# Mutating an antibody against a Raineyella DUF6457 domain-containing protein

The starting design was an antibody Fv seated against helices and adjoining loops of a DUF6457 domain-containing protein from Raineyella. All structures, and every verdict on whether binding rose, fell or held, were computed rather than measured.

Target sequence: MTEEWASLTDWIGILAHHIDTDDFELSKDDILTLLDLARDASHQVERAASPLTMFLVGVAVGRGGSLGKVAAQATALVLSLDDHTADPESEDVDIDADIDAEPDIDADVQ

Starting design: VH: QITLKESGPTLVKPTQTLTLTCTVSGFSLTDYGVNWIRQPPGKALEWLGVINYSGNTRYNAAFMSRLTITKDNSKNQVVLTMNNMDPVDTATYYCARYDDDDFSLSFAYWGQGTLVTVSS VL: DIQMTQSPSSLSASVGDRVTITCKASQDISDFLAWYQQKPGKAPKLLIYDASNRQTGVPDRFSGSGYGTDFTFTISSLQPEDIATYFCQQDFNSHQTFGQGTKLEIK

Backbone model:
Amino acid sequence: MTEEWASLTDWIGILAHHIDTDDFELSKDDILTLLDLARDASHQVERAASPLTMFLVGVAVGRGGSLGKVAAQATALVLSLDDHTADPESEDVDIDADIDAEPDIDADVQ
Amino acid sequence: QITLKESGPTLVKPTQTLTLTCTVSGFSLTDYGVNWIRQPPGKALEWLGVINYSGNTRYNAAFMSRLTITKDNSKNQVVLTMNNMDPVDTATYYCARYDDDDFSLSFAYWGQGTLVTVSS
Amino acid sequence: DIQMTQSPSSLSASVGDRVTITCKASQDISDFLAWYQQKPGKAPKLLIYDASNRQTGVPDRFSGSGYGTDFTFTISSLQPEDIATYFCQQDFNSHQTFGQGTKLEIK
């Protein structure tokens, strides 16, 4: 809703002014990216991980990192915690056959 | 109106594989994850696992070796597969979804549940 | 695993009474705790989230409080339709765990 975005944008502006970060622009796409990361961290790690993840992302951006790249890196790490990480054929069958049988042969080559 | 409904067999023999389907409506599986929770008769609820909006899964460690959760976004279906069933696995099985505020992990929407009995 | 210990296991009270149920977590879970009502043969119904926030449509007589490890659920004036089992649940992490329940009966 338009009022929700206006209220959130107002808060971000007030906070940024009070902590002297109003020279950093958060686009709508940046906000949505951070909200998705916060959601993924709370679901894949713990509810408390969300604010702590946001803080570490902020530190990395403050040290010169790109928000898009840092957030993507953090998201990739959070999603790597998927309990469905092992393909059954990699565990079930002859190691040589399974390694060669993967659809992306480049990913399986060591 | 958000609904979840469990379907599948109500009687399973020991060592067999249980397969339950949760059919959802009123929301998209690309927007919200679905959890499986069970309740043995007269006992506490036990969280089994979740498949989230992106397809990532988390499982209760006690069940992880025999539990798989999958989904088909286009069919609005989430499937629980549990191998090597034992009489102690007799329970009512629920699928459930988190609140609309997807930062809370409390369960605002539940299916009606399906009783699964494991006996010879 | 975070263990949730609920007390009492059963409770009998009269209509109009104030009812109090407690839940204790085995570790600090902040305010990440929910309370549910479950009637026989039905799925649980979420009443309270984040320790003290009533879910939409939940009557004002239901309330919750607590932070850290010790949590309290209160029915300020018991009604006949409140006969149910009540559960706490931690949602500090994705491995959510539940209390054993308190069975509430009307005298």
């Amino acid at each position: 809703m338009t009022e929700e975005w206006a209220s959130l944008t107002d808060w971000i502006g007030i906070l940024a002014h009070h902590i002297d970060t109003d020279d950093f622009e958060l686009s709508k796409d940046d906000i949505l990216t951070l909200l998705d990361l916060a959601r993924d961290a709370s679901h894949q790690v713990e509810r408390a991980a969300s604010p702590l993840t946001m803080f570490l992302v902020g530190v990395a951006v403050g040290r010169g990192g790109s928000l898009g790249k840092v957030a993507a890196q953090a998201t990739a790490l959070v999603l790597s915690l998927d309990d469905h990480t092992a393909d059954p054929e990699s565990e079930d069958v002859d190691i040589d056959a399974d390694i060669d049988a993967e659809p992306d042969i480049d990913a399986d080559v060591q | 109106q958000i609904t979840l409904k469990e379907s599948g067999p109500t009687l399973v023999k020991p060592t067999q594989t249980l397969t339950l389907t949760c059919t959802v409506s009123g929301f998209s599986l690309t927007d919200y994850g679905v959890n499986w929770i069970r309740q043995p008769p007269g006992k506490a609820l036990e969280w089994l696992g979740v498949i989230n909006y992106s397809g990532n899964t988390r499982y209760n460690a006690a069940f992880m070796s025999r539990l798989t959760i999958t989904k088909d976004n286009s069919k609005n279906q989430v499937v629980l597969t549990m191998n090597n069933m034992d009489p102690v696995d007799t329970a009512t099985y629920y699928c459930a979804r988190y609140d609309d505020d997807d930062f809370s992990l409390s369960f605002a929407y539940w299916g009606q549940g399906t009783l699964v009995t494991v006996s010879s | 695993d975070i263990q949730m210990t609920q007390s009492p296991s059963s409770l009998s009270a009269s209509v109009g009474d104030r009812v109090t149920i407690t839940c204790k977590a085995s570790q600090d879970i902040s305010d990440f705790l929910a309370w549910y009502q479950q009637k026989p043969g039905k799925a649980p119904k979420l009443l309270i989230y984040d320790a003290s926030n009533r879910q939409t449509g939940v009557p004002d007589r239901f309330s919750g409080s607590g932070y850290g490890t010790d949590f309290t659920f209160t029915i300020s004036s018991l009604q006949p339709e409140d006969i149910a089992t009540y559960f706490c649940q931690q949602d500090f992490n994705s491995h959510q765990t539940f209390g054993q329940g308190t069975k509430l009966e009307i005298k």

Numbering runs sequentially along each chain. Heavy-chain CDR-H2 lay against target Asp40, Gln44 and the loop from Asp82 to His84, while CDR-H3 covered target Arg39 and His43. Both chains surrounded target Arg47.

## Design 1

The heavy chain received histidine in place of both Asp102 and Leu105. The aspartate had formed a salt bridge with target Arg39, and the leucine had rested against target His43 and Arg47.

The result was a predicted loss, leaving the start as the running best. No reliable binding pose emerged; losing either the charge pair or the packing could have been responsible.

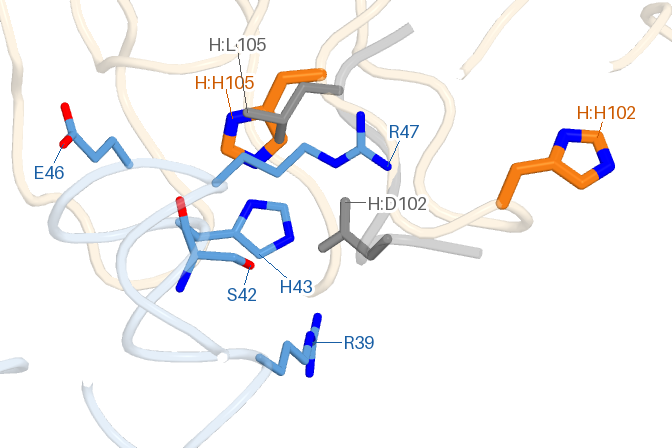
Histidines in place of heavy-chain Asp102 and Leu105 near target Arg39, His43 and Arg47, with old side chains gray, new ones orange and target residues blue. The close-ups each come from a single predicted structure, whose polar contacts are dashed; the discussion ignores those that don't recur across predictions.

## Design 2

Lysine went in place of light-chain Phe92, which had packed against target Glu46 and shared a backbone hydrogen bond with Arg47.

The calculation favored this mutation, and the design became the running best. The backbone bond survived, the packing disappeared, and light-chain Ser94 gained a hydrogen bond to the backbone of target His43. A positive side chain may suit the acidic neighbor, although no salt bridge appeared.

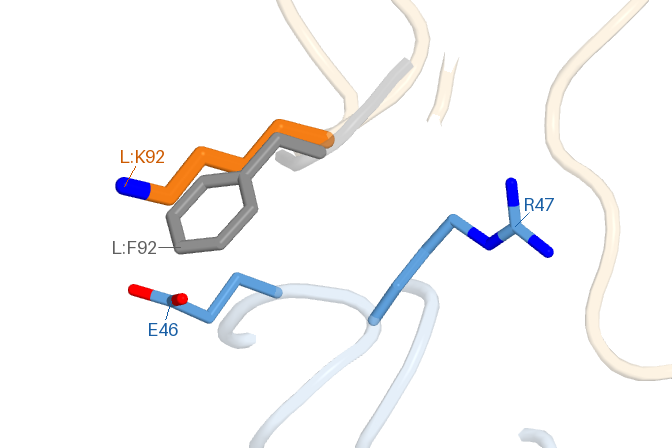
Lysine in place of light-chain Phe92, beside target Glu46 and Arg47.

## Design 3

The heavy chain took alanine in place of Arg58 and tyrosine in place of Phe103. The arginine had engaged target Gln44 and paired with Asp83; the phenylalanine had contacted target Ala38, Ser50 and Arg47.

The pair was expected to hurt and was dropped. The complex could not be modelled with confidence, perhaps because alanine offers neither arginine's reach nor its charge.

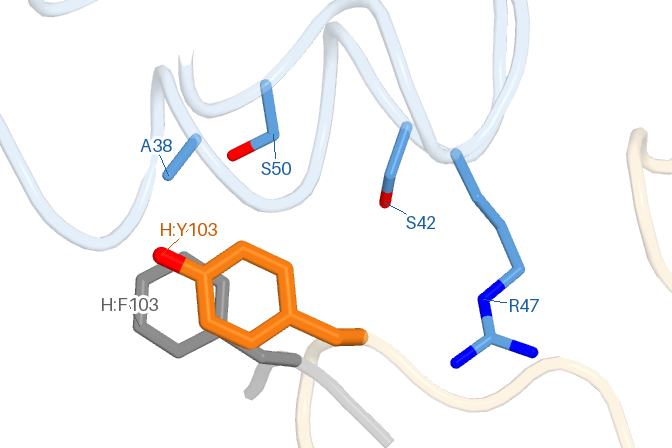
Tyrosine in place of heavy-chain Phe103, among target Ala38, Ser42, Arg47 and Ser50.

## Design 4

Tyrosine in place of heavy-chain Phe103 returned, now with glutamate in place of heavy-chain Asp31, whose backbone had hydrogen-bonded to target Arg39.

Predicted binding was essentially unchanged, so design 2 remained the running best. Glutamate kept the backbone bond, while tyrosine lay against target Ser42 and Arg47. This tolerance suggests that removing heavy-chain Arg58 was the costlier mutation in design 3.

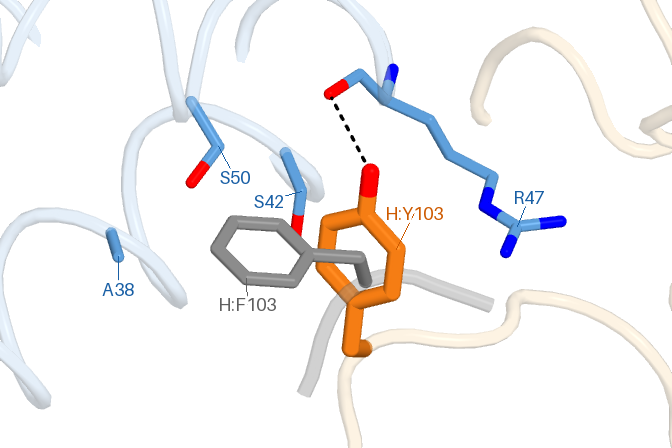
Tyrosine in place of heavy-chain Phe103, with target Ala38, Ser42, Arg47 and Ser50.

## Design 5

Glycine went in place of both heavy-chain Asp31 and light-chain Asp50, and leucine in place of heavy-chain Tyr98. On the target, these had respectively bonded to Arg39, formed a salt bridge with Arg47 and packed against His43.

A large predicted loss ruled the design out. No dependable pose was found, plausibly because a charge pair and an aromatic contact vanished while glycines loosened the loops.

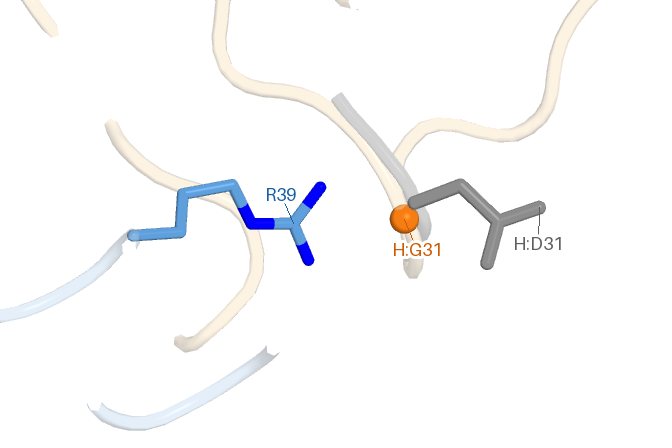
Glycine in place of heavy-chain Asp31 near target Arg39, overlaid on the earlier pose.

## Design 6

This design put lysine in place of heavy-chain Asp31, asparagine in place of heavy-chain Leu105 and leucine in place of light-chain Asp91. The first position had bonded to target Arg39; the others had flanked target Arg47, the aspartate through a salt bridge.

The calculation strongly disfavored the set, and it was discarded. Placement was uncertain, but exchanging polar and nonpolar character around target Arg47 probably spoiled its pocket.

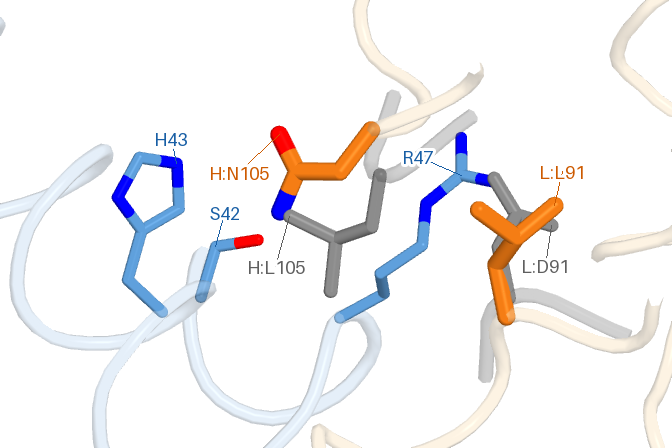
Asparagine in place of heavy-chain Leu105 and leucine in place of light-chain Asp91 near target His43 and Arg47, overlaid on the earlier pose.

## Design 7

The heavy chain received arginine in place of Tyr59, whose backbone had bonded to target Asp83, and serine in place of Asp99, which had no persistent target contact.

A predicted gain made this the running best. Arginine kept the backbone bond and added a salt bridge to target Asp83, which also gained a hydrogen bond from heavy-chain Thr57. Light-chain Ser94 lost its bond. Charge pairing with the acidic loop is a likely explanation, though the serine may have contributed.

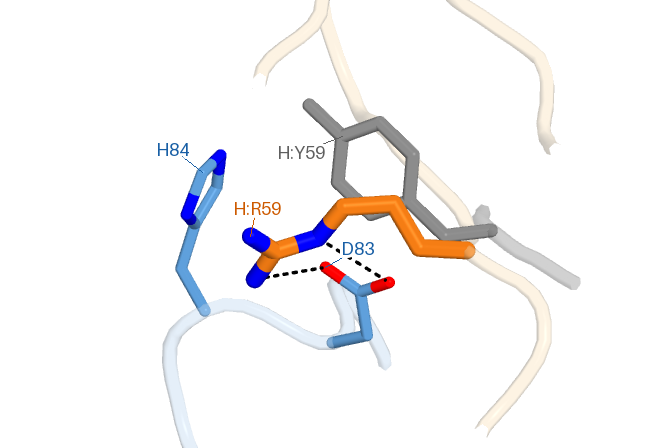
Arginine in place of heavy-chain Tyr59, beside target Asp83 and His84.

## Design 8

Glycine went in place of heavy-chain Asp31, histidine in place of heavy-chain Tyr53 and tyrosine in place of light-chain Phe32. On the target, the aspartate had bonded to Arg39, the old tyrosine had bonded to Asp40 and touched Arg39 and His43, and the phenylalanine had lain against Arg47.

Together they were expected to hurt and were not kept. The bonds to target Arg39 and Asp40 persisted, but the antibody shifted. Heavy-chain Asn56 and Thr57 lost hydrogen bonds to target Leu79, Asp82 and Asp83, which new bonds elsewhere apparently did not offset.

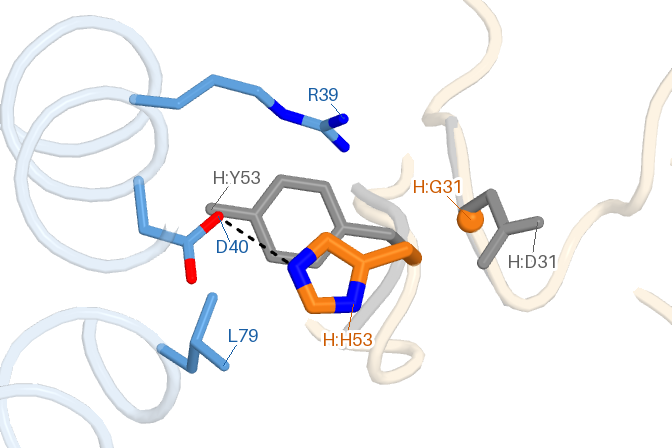
Histidine in place of heavy-chain Tyr53 and glycine in place of heavy-chain Asp31 near target Arg39, Asp40 and Leu79, with the old binder overlaid on the new pose.

## Design 9

The heavy chain took phenylalanine in place of Asn52, which had only grazed target His43 and Gln44, and arginine in place of Asp102, the salt-bridge partner of target Arg39.

Favored by the calculation, this became the running best. Phenylalanine packed against target His43 and Gln44. Arginine reached target Leu35 and paired with Asp36, despite the nearby positive charge of Arg39. Fuller packing, the new salt bridge or both may have outweighed that repulsion.

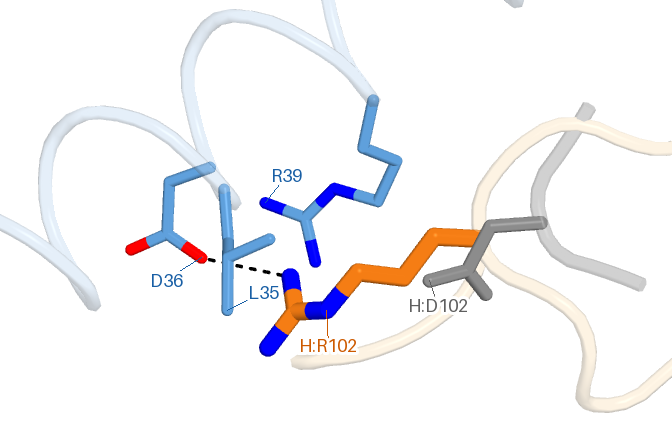
Arginine in place of heavy-chain Asp102, near target Leu35, Asp36 and Arg39.

## Design 10

The sole mutation was glutamate in place of heavy-chain Ser54, which had lightly brushed target Gln44 and Leu79.

It brought a large predicted loss, so serine stayed. No convincing pose remained. The site may need a small polar residue, with glutamate too long or too negative beside the target's acidic loop.

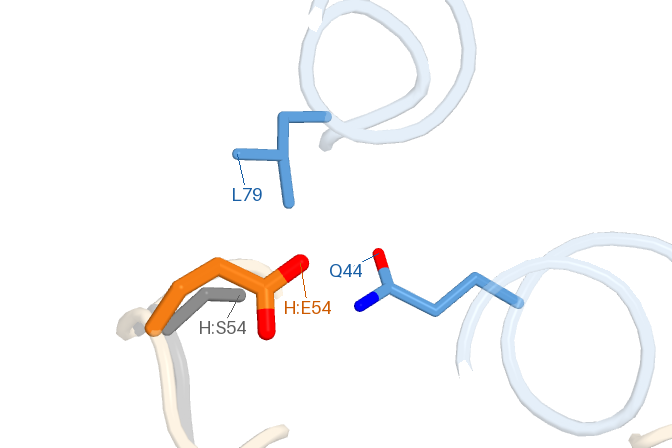
Glutamate in place of heavy-chain Ser54 near target Gln44 and Leu79, overlaid on the earlier pose.

## Design 11

Histidine went in place of heavy-chain Arg59, which had held target Asp83 through hydrogen bonds and a salt bridge.

This was expected to hurt greatly, and arginine was retained. The pose moved, and histidine found no lasting partner. The missing charge probably mattered, but cannot explain everything, since tyrosine here had maintained a backbone bond.

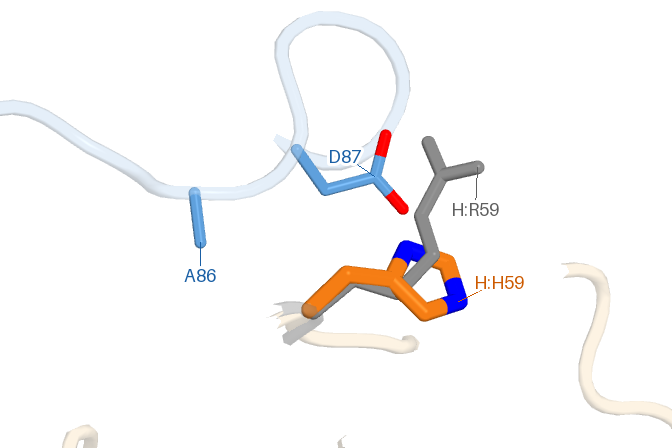
Histidine in place of heavy-chain Arg59, with target Ala86 and Asp87 and the old binder overlaid on the new pose.

## Design 12

This design combined histidine in place of heavy-chain Tyr53, proline in place of heavy-chain Arg102 and alanine in place of light-chain Gln55. The tyrosine had contacted target Arg39 and Asp40, and the arginine target Leu35, Asp36, Arg39 and His43; the glutamine had no regular contact.

The combination was strongly disfavored by the calculation and set aside. It could not be placed reliably. Proline is a plausible cause, since it removes the charge and constrains a backbone that had bonded to the target.

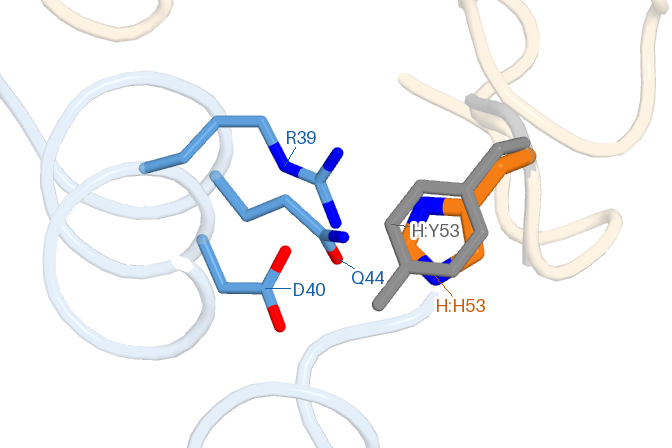
Histidine in place of heavy-chain Tyr53 near target Arg39, Asp40 and Gln44, overlaid on the earlier pose.

## Design 13

Phenylalanine went in place of heavy-chain Tyr53, leucine in place of heavy-chain Asp101 and valine in place of light-chain Ser94. The tyrosine had hydrogen-bonded to target Asp40; the others had scarcely reached target His43.

The predicted loss was large, and design 9 remained the running best. In a shifted pose, phenylalanine touched target Asp40 without bonding, and the other new residues made little or no contact. Losing the hydroxyl may have mattered, though its effect was not isolated.

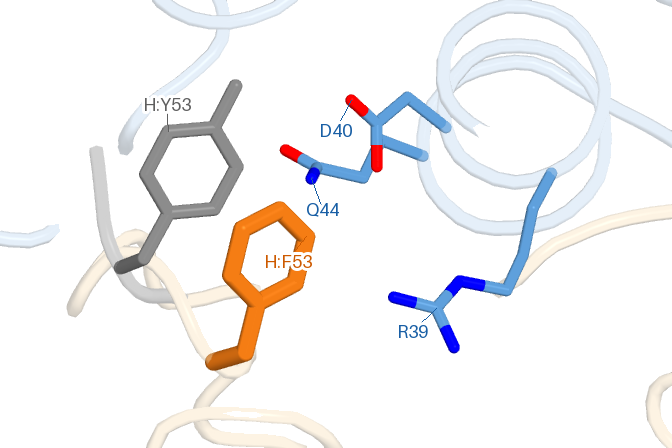
Phenylalanine in place of heavy-chain Tyr53, beside target Arg39, Asp40 and Gln44.

## Design 14

The heavy chain received alanine in place of Ser54, at the edge of target Gln44 and Leu79, and isoleucine in place of Arg102, the partner of target Asp36.

A large predicted loss followed, and neither mutation was kept. With no trustworthy pose the cause is uncertain, but neither new side chain can form hydrogen bonds or salt bridges.

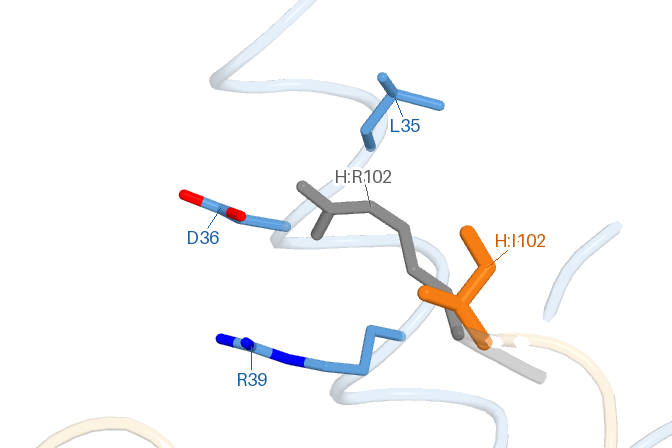
Isoleucine in place of heavy-chain Arg102 near target Leu35, Asp36 and Arg39, overlaid on the earlier pose.

## Design 15

Serine went in place of heavy-chain Asp31, histidine in place of heavy-chain Tyr53 and alanine in place of light-chain Gln96. The aspartate by now only skimmed target Arg39, the tyrosine contacted target Arg39 and Asp40, and the glutamine had no stable target partner.

These mutations were expected to help, giving a new running best. Histidine hydrogen-bonded to both target Arg39 and Asp40, and the serine backbone also bonded to that arginine. This polar network may explain the gain, but the same histidine appeared in designs 8 and 12, so it cannot be credited alone.

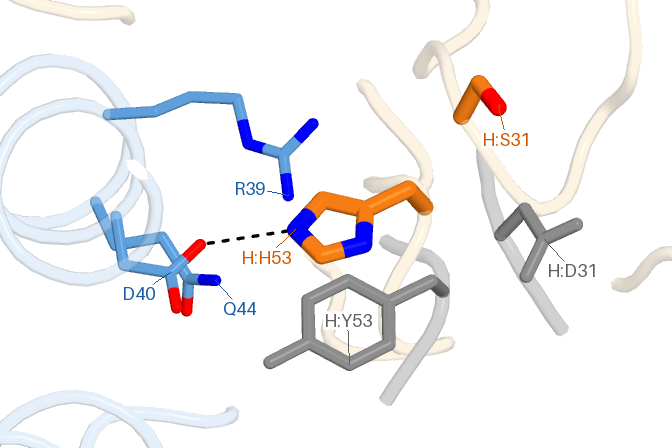
Histidine in place of heavy-chain Tyr53 and serine in place of heavy-chain Asp31, near target Arg39, Asp40 and Gln44.

## The final design

Design 15 was the overall best, a large predicted gain over the start, with an interface modelled at moderate confidence. It carried heavy-chain Ser31, Phe52, His53, Arg59, Ser99 and Arg102, and light-chain Lys92 and Ala96.

Final sequence: VH: QITLKESGPTLVKPTQTLTLTCTVSGFSLTSYGVNWIRQPPGKALEWLGVIFHSGNTRRNAAFMSRLTITKDNSKNQVVLTMNNMDPVDTATYYCARYSDDRFSLSFAYWGQGTLVTVSS VL: DIQMTQSPSSLSASVGDRVTITCKASQDISDFLAWYQQKPGKAPKLLIYDASNRQTGVPDRFSGSGYGTDFTFTISSLQPEDIATYFCQQDKNSHATFGQGTKLEIK

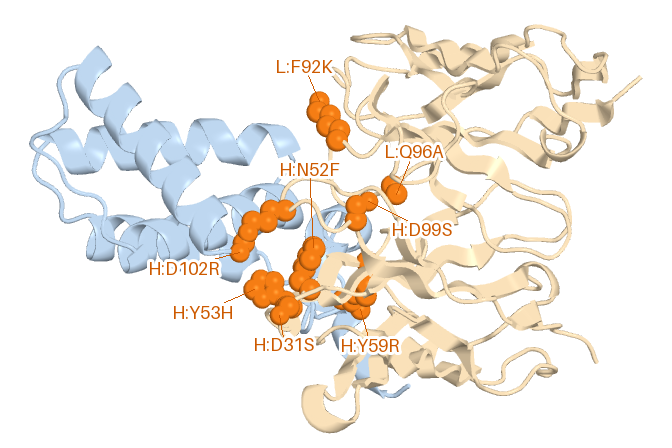
The final complex, with the target pale blue, the binder pale orange and side chains that differ from the start as orange spheres.

## What this target wants from a binder

The predictions favor long, positive side chains facing the target's acids: heavy-chain Arg59 at target Asp83 and heavy-chain Arg102 at target Asp36. In heavy-chain CDR-H2, they also favor an aromatic ring at 52, a hydrogen-bonding ring at 53 and serine at 54, with Asn56, Thr57 and Arg58 bonding along the target from Leu79 to His84.

Every favored design kept heavy-chain Tyr98 against target His43 and enclosed target Arg47, with charge from light-chain Asp50 and Asp91 and packing from light-chain Phe32 and heavy-chain Leu105. Nearby, lysine was preferred to phenylalanine at light-chain 92.

The clearest predicted liabilities were glutamate at heavy-chain 54 and histidine at heavy-chain 59, each tested alone. Combined mutations argue, less directly, against stripping the acids or packing around target Arg47, shortening heavy-chain Arg58, or making heavy-chain 53 or 102 nonpolar.